# Changes to an antibody Fv against a glyoxalase family protein

The target was a glyoxalase/bleomycin resistance/dioxygenase family protein from Actinomycetes, possibly a single domain of it. The binder was an antibody Fv. Every structure here was computed, and every verdict on binding came from prediction rather than measurement.

Target sequence: MSGLSGVHMVVYPARDLAAGIAVWTAALGRGPVYQNDDYATFSDGGVEIGLSRLPWVDHPLVFFKVEDVENAHRALIADGATALAQDAAGVLHPSDGGATGIVDVPGRRLAVLKAADGNLIGIAQDVPTSW

Starting design: VH: DVQLQESGPSLVKPSQTLSLTCSVTGDSISFGIWSWIRKFPGNRLEYMGYVFLSGITNYNPSLKSRISITRDTSKNQYYLDLNSVTTEDTATYYCANRSRGYWGQGTLVTVSA VL: DIVLTQSPATLSVTPGNSVSLSCRASQSVKKYLHWYQQKSHESPRLLIKFAKTLVSGIPSRFSGSGSGTDFTLSINSVETEDFGMYFCQQINDWPSTFGGGTKLEIK

Folding the sequences together gives this model.
């Protein structure tokens, strides 16, 4: 089994991040718990709602919590998923096995794969922000 | 294949600004965390700081107001500026990609009058 | 800052024998410790991440163990290409810090 533990966060595309923050602040009744120029997060009962202006987020992405993103990535590939990696423009494309597409951000390691049914699966590992 | 290459002066005078460039091929610096690390004589390593996403930075407090890390995504390069150097800043400077654990070959910078 | 103390400073070994390198943290870093190898005139190479996870492409004779404050890098049946410097790095607390290194040399 791939070791998916539960839904950790859902990230929505937000081409106009400020407008997206305003919409979700009104909808949730509270502002983001974190934001920068490219990304914002809201806390909603143990699940994060993320907004991203980055190109690789072009539809809602569901990220599952994993203990180790590289182990989970290998397990999902063994189960028939396709690794996705960012190109120079920041758009996700199938990788031919050389690039895992794992992206490190402060506090997290993330990857996106395409399952055999064509749906996108996000995986996220919590790490210290110092990493 | 991802490659990182440091470039800049090998000799800098005290009180000047040390400026280095990291040129990256095989990956985009717009994504991931791109770091500067230095190794002093005697093999002590120091994590200096990083740049990430649209230019978000985090710096070692020991370097505070002396350090600046910037980038130019059109050139796929990122930069280190270290102000007001002293002979204690003599070190080999590495650029590194945190996600993949790749380091450049390093460039020795000597701070000497 | 978290201080990492590596011991011994130098370890002499005959190829074919096994060795263990120690890294001790001044306070708990949980599992958030990496091991690097640096050979002469080369850049550092990541061997082990998160205390125990072997990096893809690294020979299986390398392994990591420990958590909290006490960590060990083990090399089973040392080969001639393994000689060089080994550093631990903690990534639990900012700023990230490194140990002083262990030099692995031929006996």
């Amino acid at each position: 089994m791939s070791g998916l533990s539960g839904v950790h966060m859902v990230v929505y595309p937000a081409r106009d991040l400020a407008a997206g923050i305003a919409v979700w602040t009104a909808a949730l009744g509270r502002g983001p718990v974190y934001q920068n120029d490219d990304y914002a997060t809201f806390s909603d009962g143990g699940v994060e709602i993320g907004l991203s202006r980055l190109p690789w987020v072009d539809h809602p992405l569901v990220f599952f919590k994993v203990e180790d993103v590289e182990n989970a990535h290998r397990a999902l590939i063994a189960d028939g998923a396709t690794a996705l990696a960012q190109d120079a423009a920041g758009v996700l494309h199938p990788s031919d096995g050389g690039a895992t597409g794992i992206v490190d951000v402060p506090g997290r390691r993330l990857a996106v794969l395409k399952a055999a049914d064509g749906n996108l699966i996000g995986i996220a590992q919590d790490v210290p922000t110092s990493w | 294949d991802v490659q990182l290459q440091e470039s800049g002066p090998s000799l800098v005078k005290p009180s000047q600004t040390l400026s280095l460039t990291c040129s990256v091929t095989g990956d985009s610096i717009s994504f991931g965390i791109w770091s500067w690390i230095r190794k002093f004589p005697g093999n002590r390593l120091e994590y200096m700081g990083y740049v990430f996403l649209s230019g978000i930075t985090n710096y070692n407090p020991s370097l505070k107001s002396r350090i600046s890390i910037t980038r130019d995504t059109s050139k796929n390069q990122y930069y280190l500026d270290l102000n007001s150097v002293t002979t204690e800043d003599t070190a080999t400077y590495y650029c590194a990609n945190r996600s993949r654990g790749y380091w450049g070959q390093g460039t020795l910078v000597t701070v000497s009058a | 800052d978290i201080v990492l103390t590596q011991s011994p400073a130098t370890l002499s070994v005959t190829p074919g024998n096994s060795v263990s390198l120690s890294c001790r943290a001044s306070q708990s870093v949980k599992k958030y410790l990496h091991w690097y190898q640096q050979k002469s005139h080369e850049s550092p190479r990541l061997l082990i991440k998160f205390a125990k996870t072997l990096v893809s492409g690294i020979p299986s004779r390398f392994s990591g163990s420990g958590s909290g404050t006490d960590f060990t890098l083990s090399i089973n049946s040392v080969e001639t290409e393994d000689f060089g410097m080994y550093f631990c790095q903690q990534i639990n607390d900012w700023p990230s810090t490194f140990g002083g290194g262990t030099k692995l040399e031929i006996k």

Binder residues carry H: for the heavy chain or L: for the light chain, and target residues have no prefix. Numbering runs sequentially along each chain and follows no antibody scheme.

In the starting model, the heavy chain covered a patch of strands and loops. H:F31 rested against Q86 and G90, while H:I33 and H:F52 lay over the stretch from D104 to P106. H:S54 hydrogen-bonded to D38, and H:S99 to D104.

The light chain held the target's C-terminal tail. L:Y32 met P128, CDR-L3 hydrogen-bonded to S130, and L:H34, L:F50 and L:I91 gathered around W131, joined by H:R98. Nearby, the framework residue L:K49 formed a salt bridge with E70.

Each round was made on the working design, meaning the best so far, and compared with it.

## Round 1: L:I91N

The binder was altered by L:I91N, and its predicted grip on the target loosened. In CDR-L3, L:I91 had leaned against W131 while its backbone hydrogen-bonded to S130. The variant could not be placed reliably, so its contacts were unknown. Asparagine can make the same backbone bond, but its polar amide may have been a poor partner for the tryptophan ring. The change was dropped.

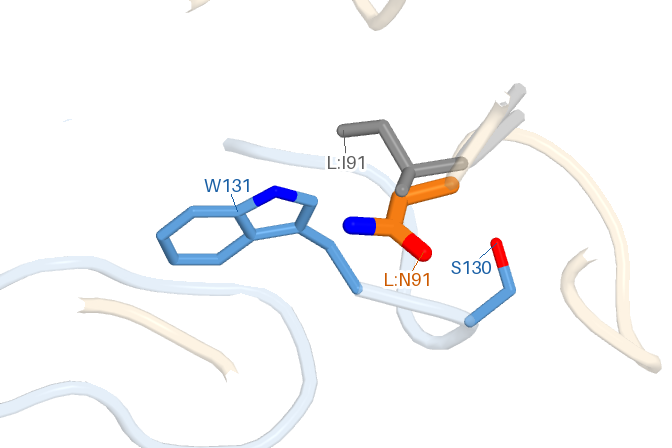
L:I91N laid onto the earlier pose near S130 and W131, with the old side chain gray, the new one orange and the target's residues blue. In every panel, a dashed line is a polar contact in that particular model; the description keeps to bonds found in a majority of the models.

## Round 2: L:I91P

Next came L:I91P, which hurt predicted binding. Again the model settled on no trustworthy arrangement. Proline is nonpolar, but it restricts the backbone and lacks an amide hydrogen, so it may have disturbed the way the loop met S130 and W131. L:I91 stayed.

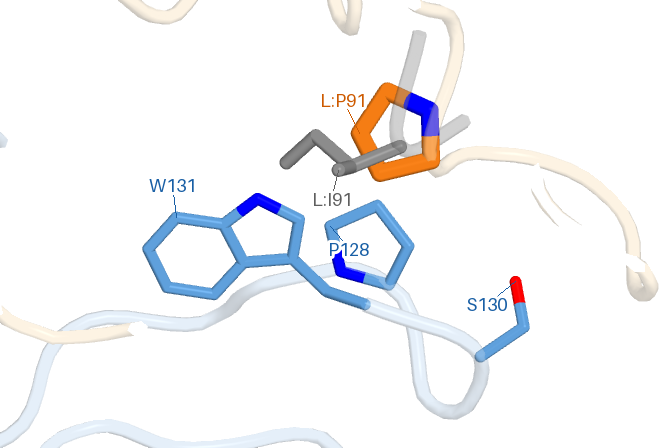
L:I91P beside target residues P128, S130 and W131.

## Round 3: L:Y32F

Carrying L:Y32F, the binder was expected to attach less firmly. The CDR-L1 tyrosine had rested against P128. Phenylalanine keeps the ring and loses only the hydroxyl, for which no hydrogen bond had been seen. With the variant's placement uncertain, the contacts did not explain the loss. The tyrosine was kept.

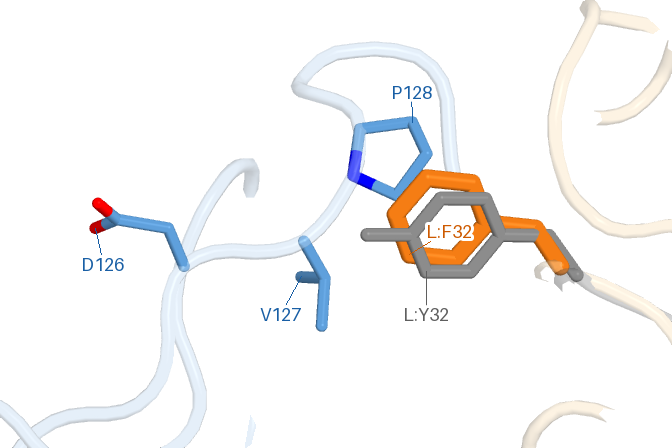
L:Y32F with target residues D126, V127 and P128.

## Round 4: L:K31N

L:K31N was a predicted setback. This CDR-L1 lysine had only grazed E67, and the asparagine variant gave no dependable model of the complex. Losing a positive charge near a glutamate might have removed some attraction, though the original contact was thin evidence for that. The change was discarded.

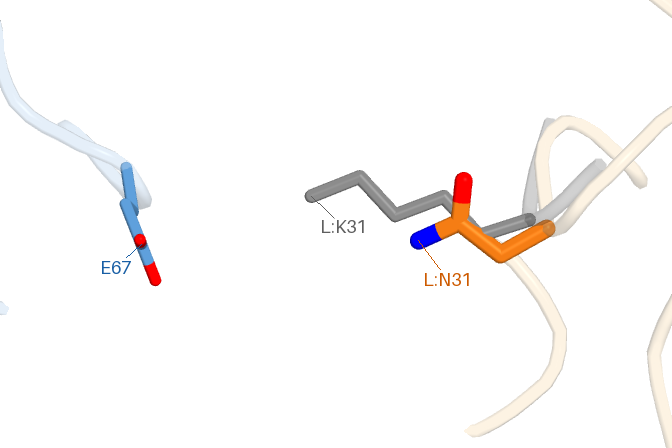
L:K31N near target residue E67.

## Round 5: L:K31Y

The computed call for L:K31Y was that binding went down. A large aromatic residue thus did not rescue the position beside E67, and its contacts could not be established. Both replacements removed the charge, which was consistent with a modest electrostatic role for the lysine. L:K31 remained.

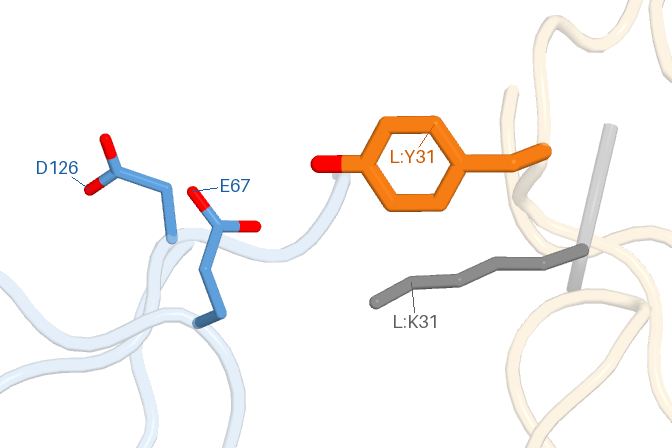
L:K31Y with target residues E67 and D126.

## Round 6: H:S99P

The H:S99P variant was predicted to bind more weakly than the working design. In CDR-H3, H:S99 had hydrogen-bonded to D104 through both backbone and side chain. Proline can donate neither bond and might also have bent this short loop unfavorably, but there was no credible pose in which to check. It was not carried forward.

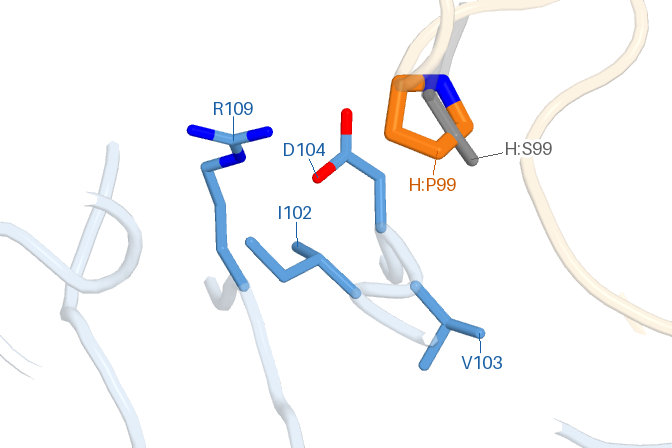
H:S99P among target residues I102, V103, D104 and R109.

## Round 7: H:S99Y

H:S99Y loosened the binder's modelled hold on the target. How this variant sat was also unresolved. Tyrosine retains a hydroxyl, but at the far end of a bulky ring, and the space the serine had occupied beside D104 may have been too tight for it. The serine stayed.

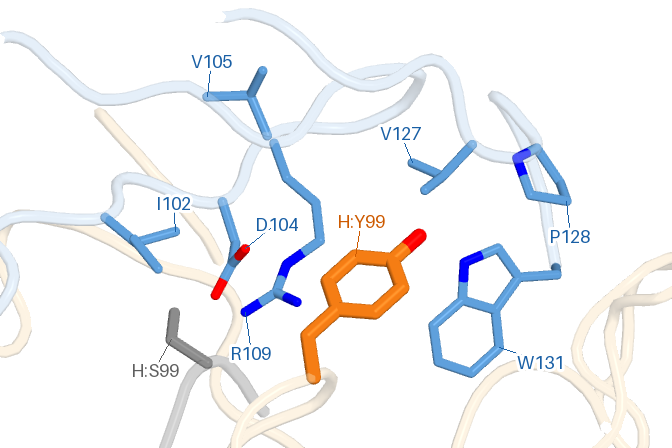
H:S99Y with nearby target residues including D104, R109 and W131.

## Round 8: H:F31L/H:S99P

The pair H:F31L/H:S99P was computed to harm binding. Leucine replaced the CDR-H1 ring that had covered Q86 and G90, while proline again replaced the serine bonded to D104. No reliable complex emerged. Since H:S99P had already fared poorly alone, the round said little about the leucine. Neither change was kept.

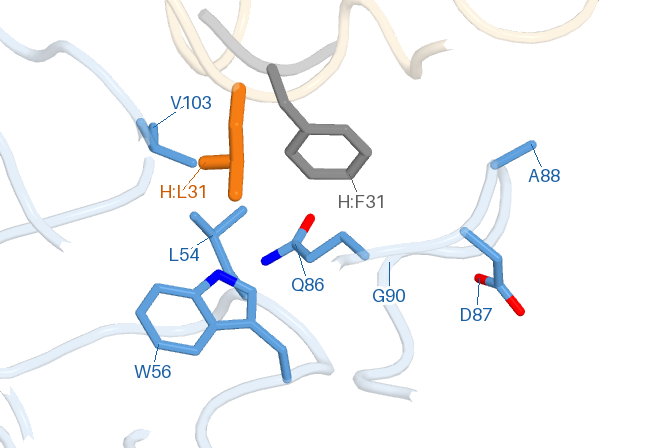
H:F31L with surrounding target residues including W56, Q86, G90 and V103.

## Round 9: H:Y50N/L:K31T

With H:Y50N/L:K31T, the binder was predicted to attach less firmly. Both original residues had made only glancing contact, H:Y50 in CDR-H2 with P106 and T129, and L:K31 with E67. The variant's position was too uncertain to separate the loss of the ring from the loss of the charge. The starting design remained the working design.

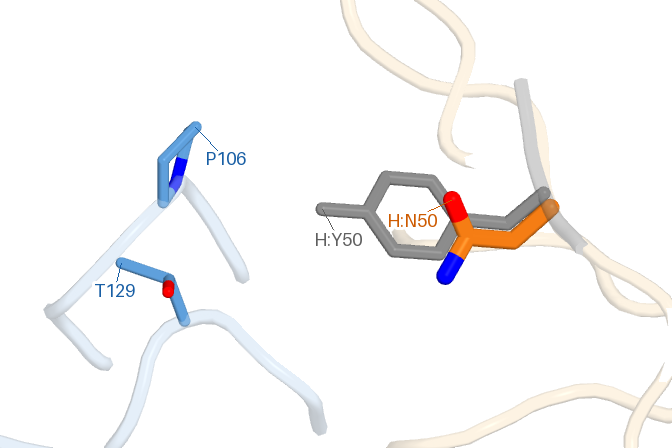
H:Y50N near target residues P106 and T129.

## Round 10: H:R98L/H:S99V

H:R98L/H:S99V was a predicted improvement. H:R98 had lain against W131 and hydrogen-bonded to its backbone, whereas H:L98 only brushed it. H:V99 gave up the serine's hydrogen bonds to D104 and instead nestled against D104, R109 and W131.

The pose shifted. H:R100 gained a salt bridge with D104 and a hydrogen bond to the backbone of I102, and H:L53 met V105. In exchange, H:F31 lost touch with G90, and L:K49 lost its contact and salt bridge with E70.

A compact nonpolar side chain may have fitted position 99 where proline and tyrosine had not, with H:R100 taking over as the polar partner of D104. Neither change was tested alone, however, so the credit belonged to the pair. Both entered the working design.

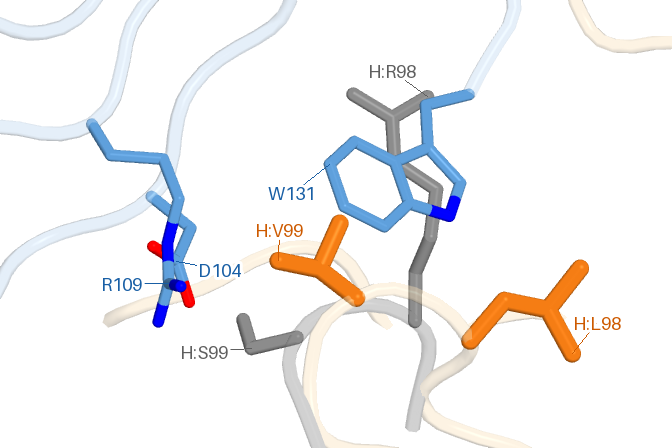
H:R98L/H:S99V with target residues D104, R109 and W131, the old binder laid onto the new pose.

## Round 11: H:F52Y

For H:F52Y, the computed verdict was that binding went up. The CDR-H2 ring lay against V105 and P106 both before and after. The new contacts appeared elsewhere: H:F31 reached V103 and formed a backbone-to-backbone hydrogen bond with D104. Tyrosine preserved the nonpolar face while adding a polar tip, and it may have helped the heavy chain seat more closely along that strand. The change was carried forward.

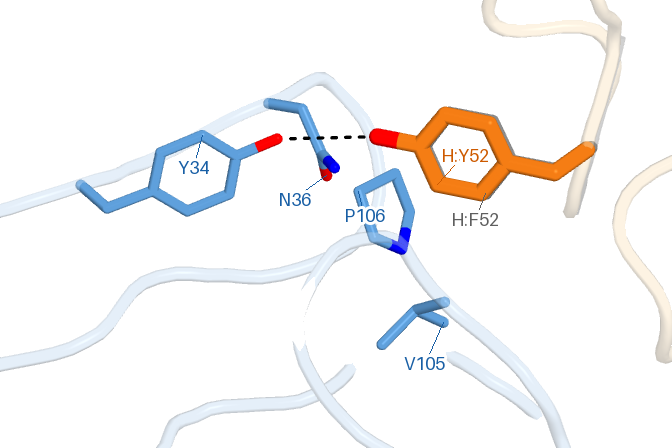
H:F52Y with target residues Y34, N36, V105 and P106.

## Round 12: H:G32K

Predicted binding of the H:G32K variant was stronger than that of the working design. Like the glycine before it, this CDR-H1 lysine made only faint contact with D104, and no salt bridge appeared. Its neighbor H:F31, though, gained contact with W56. Replacing a flexible glycine may have steadied the loop, or the charge may have suited the nearby aspartate, but the contacts did not settle which. H:K32 joined the working design.

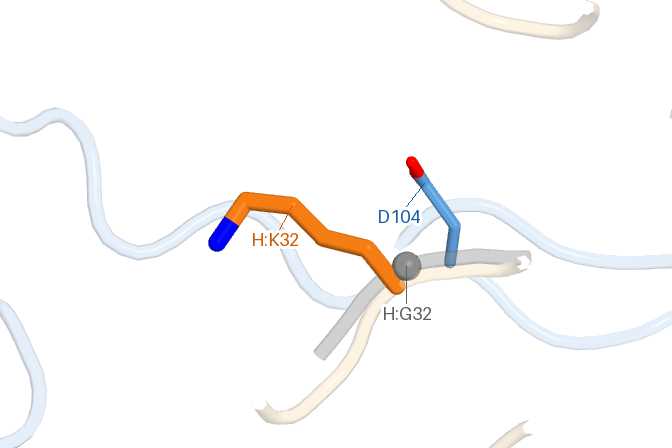
H:G32K beside target residue D104.

## Round 13: H:F31Y/L:I91V

The binder was altered by H:F31Y/L:I91V, and its predicted grip tightened. By then H:F31 touched W56, Q86, G90 and V103 and had its backbone bond to D104, all of which tyrosine retained. L:I91 had come to rest against P128 and W131, and valine did the same.

Both changes conserved the character of the side chain, aromatic in one case and branched and nonpolar in the other. The unchanged contacts did not explain the gain or show which change supplied it. Both were kept.

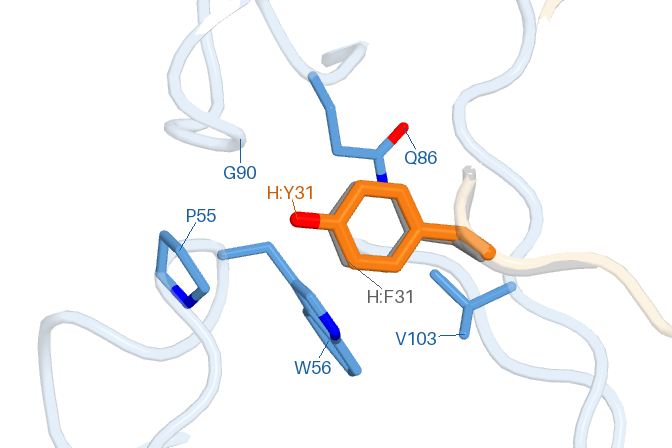
H:F31Y among target residues P55, W56, Q86, G90 and V103.

## Round 14: L:V91D

Then came L:V91D, which badly hurt predicted binding. Aspartate left the valine's contacts with P128 and W131, instead touching T129 and hydrogen-bonding to its backbone. The pose shifted, so that H:Y31 lost W56 and G90, and H:Y47 lost its hydrogen bond to the W131 backbone. H:V99 reached V127 and L:H34 reached P128, but L:K31 came close to the similarly charged K65.

A carboxylate was probably ill suited to a niche lined by proline and tryptophan, in keeping with the earlier result for asparagine. The new hydrogen bond evidently did not compensate, and L:V91 stayed.

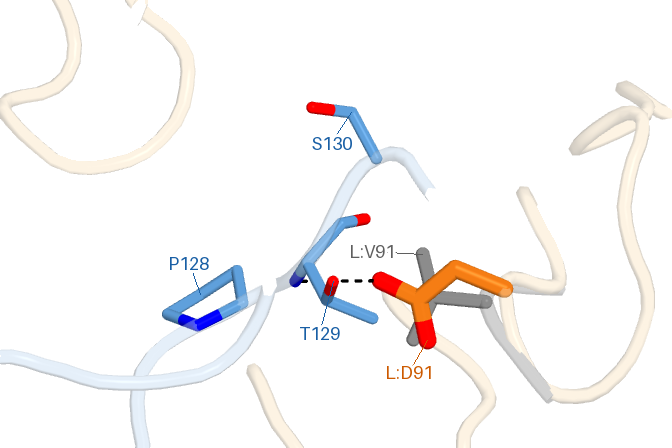
L:V91D with target residues P128, T129 and S130, the old binder laid onto the new pose.

## Round 15: H:Y31T

Carrying H:Y31T, the binder was expected to attach far less firmly. Threonine kept Q86, V103 and the backbone bond to D104, but no longer reached W56 or G90. CDR-H2 also suffered: H:L53 lost contact with D38, H:S54 lost its backbone bond to D38, and H:I56 left N36.

H:K32 gained contact with D104 and a hydrogen bond to the I102 backbone, and H:L98 settled against W131, yet these did not offset the losses. The ring's reach across this patch seemed to matter, perhaps also for seating the neighboring loop. H:Y31 was retained.

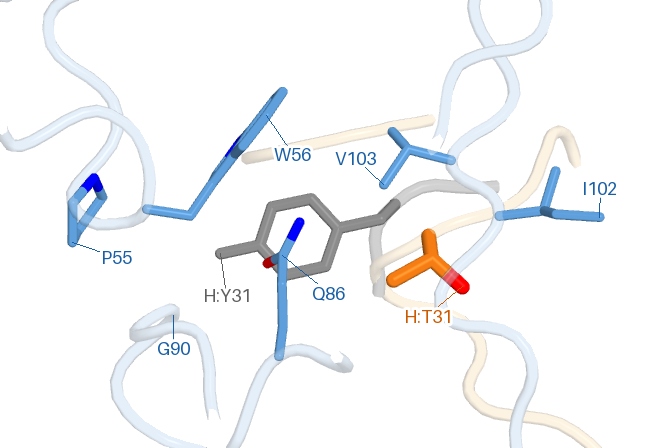
H:Y31T with surrounding target residues including W56, Q86, G90 and V103.

## Round 16: H:S54N

H:S54N was a setback in the prediction. This CDR-H2 serine had held D38 through both backbone and side chain, whereas asparagine kept only a side-chain hydrogen bond. H:L53 also lost contact with D38, and H:I56 with N36. The longer side chain probably held the loop slightly away from the target. The change was dropped.

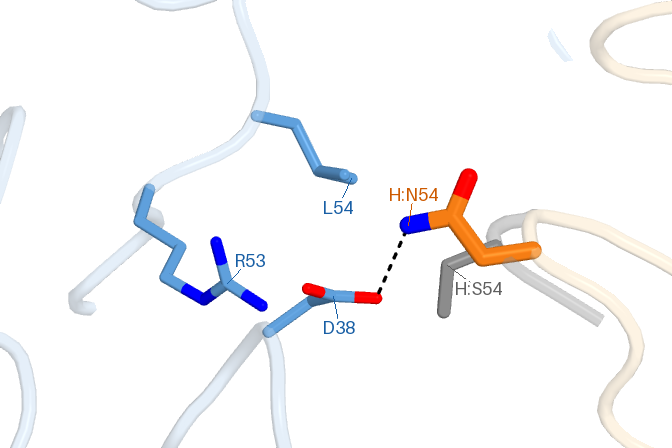
H:S54N with target residues D38, R53 and L54.

## The resulting design

The best design was the one from round 13, carrying H:F31Y/H:G32K/H:F52Y/H:R98L/H:S99V/L:I91V. It was predicted to bind far better than the start, and its interface was modelled with confidence.

Final design: VH: DVQLQESGPSLVKPSQTLSLTCSVTGDSISYKIWSWIRKFPGNRLEYMGYVYLSGITNYNPSLKSRISITRDTSKNQYYLDLNSVTTEDTATYYCANLVRGYWGQGTLVTVSA VL: DIVLTQSPATLSVTPGNSVSLSCRASQSVKKYLHWYQQKSHESPRLLIKFAKTLVSGIPSRFSGSGSGTDFTLSINSVETEDFGMYFCQQVNDWPSTFGGGTKLEIK

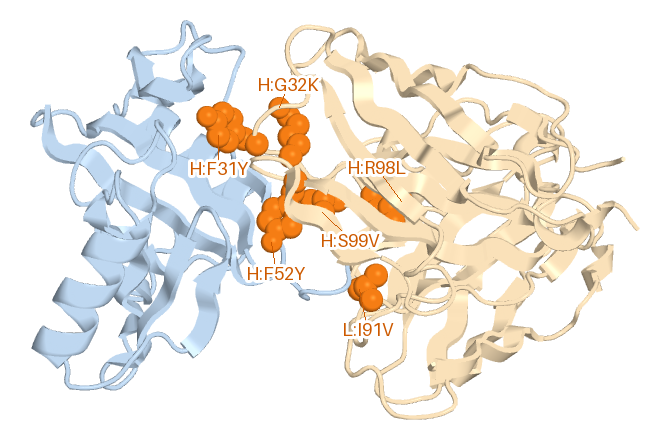
The whole final complex, with the target pale blue, the binder pale orange and the side chains that differ from the start as orange spheres.

## What this target wants from a binder

Along the strand from V103 to V105, the predictions favored aromatic cover backed by polar anchors. H:Y31 spanned W56, Q86, G90 and V103 while pairing its backbone with D104. H:Y52 covered V105 and P106 and, in the final model, hydrogen-bonded to N36, with H:I33 and H:L53 adding nonpolar contact. H:R100 supplied the salt bridge to D104, despite lying near the positive R109. Lysine was preferred to glycine at H:32, for uncertain reasons. At D38, a small serine at H:54 allowed both backbone and side chain to bond.

At the C-terminal tail, the predictions favored branched nonpolar side chains within a rim of rings. L:V91 and H:V99, the latter introduced together with H:L98, lay against W131. L:Y32 and L:F50 covered P128, L:H34 and H:Y47 hydrogen-bonded to W131, and L:W94 held S130.

The predictions disfavored asparagine, proline and especially aspartate at L:91, and shrinking H:31 to threonine was also very costly. On the starting design, proline or tyrosine at H:99, phenylalanine at L:32 and every tested replacement of L:K31 fared worse, though without dependable structures to show why. Asparagine at H:54 was likewise unfavorable. Overall, the modelled interface did best when it kept close aromatic and aliphatic contact around W56, V105, P128 and W131 while giving D38 and D104 well-placed polar partners.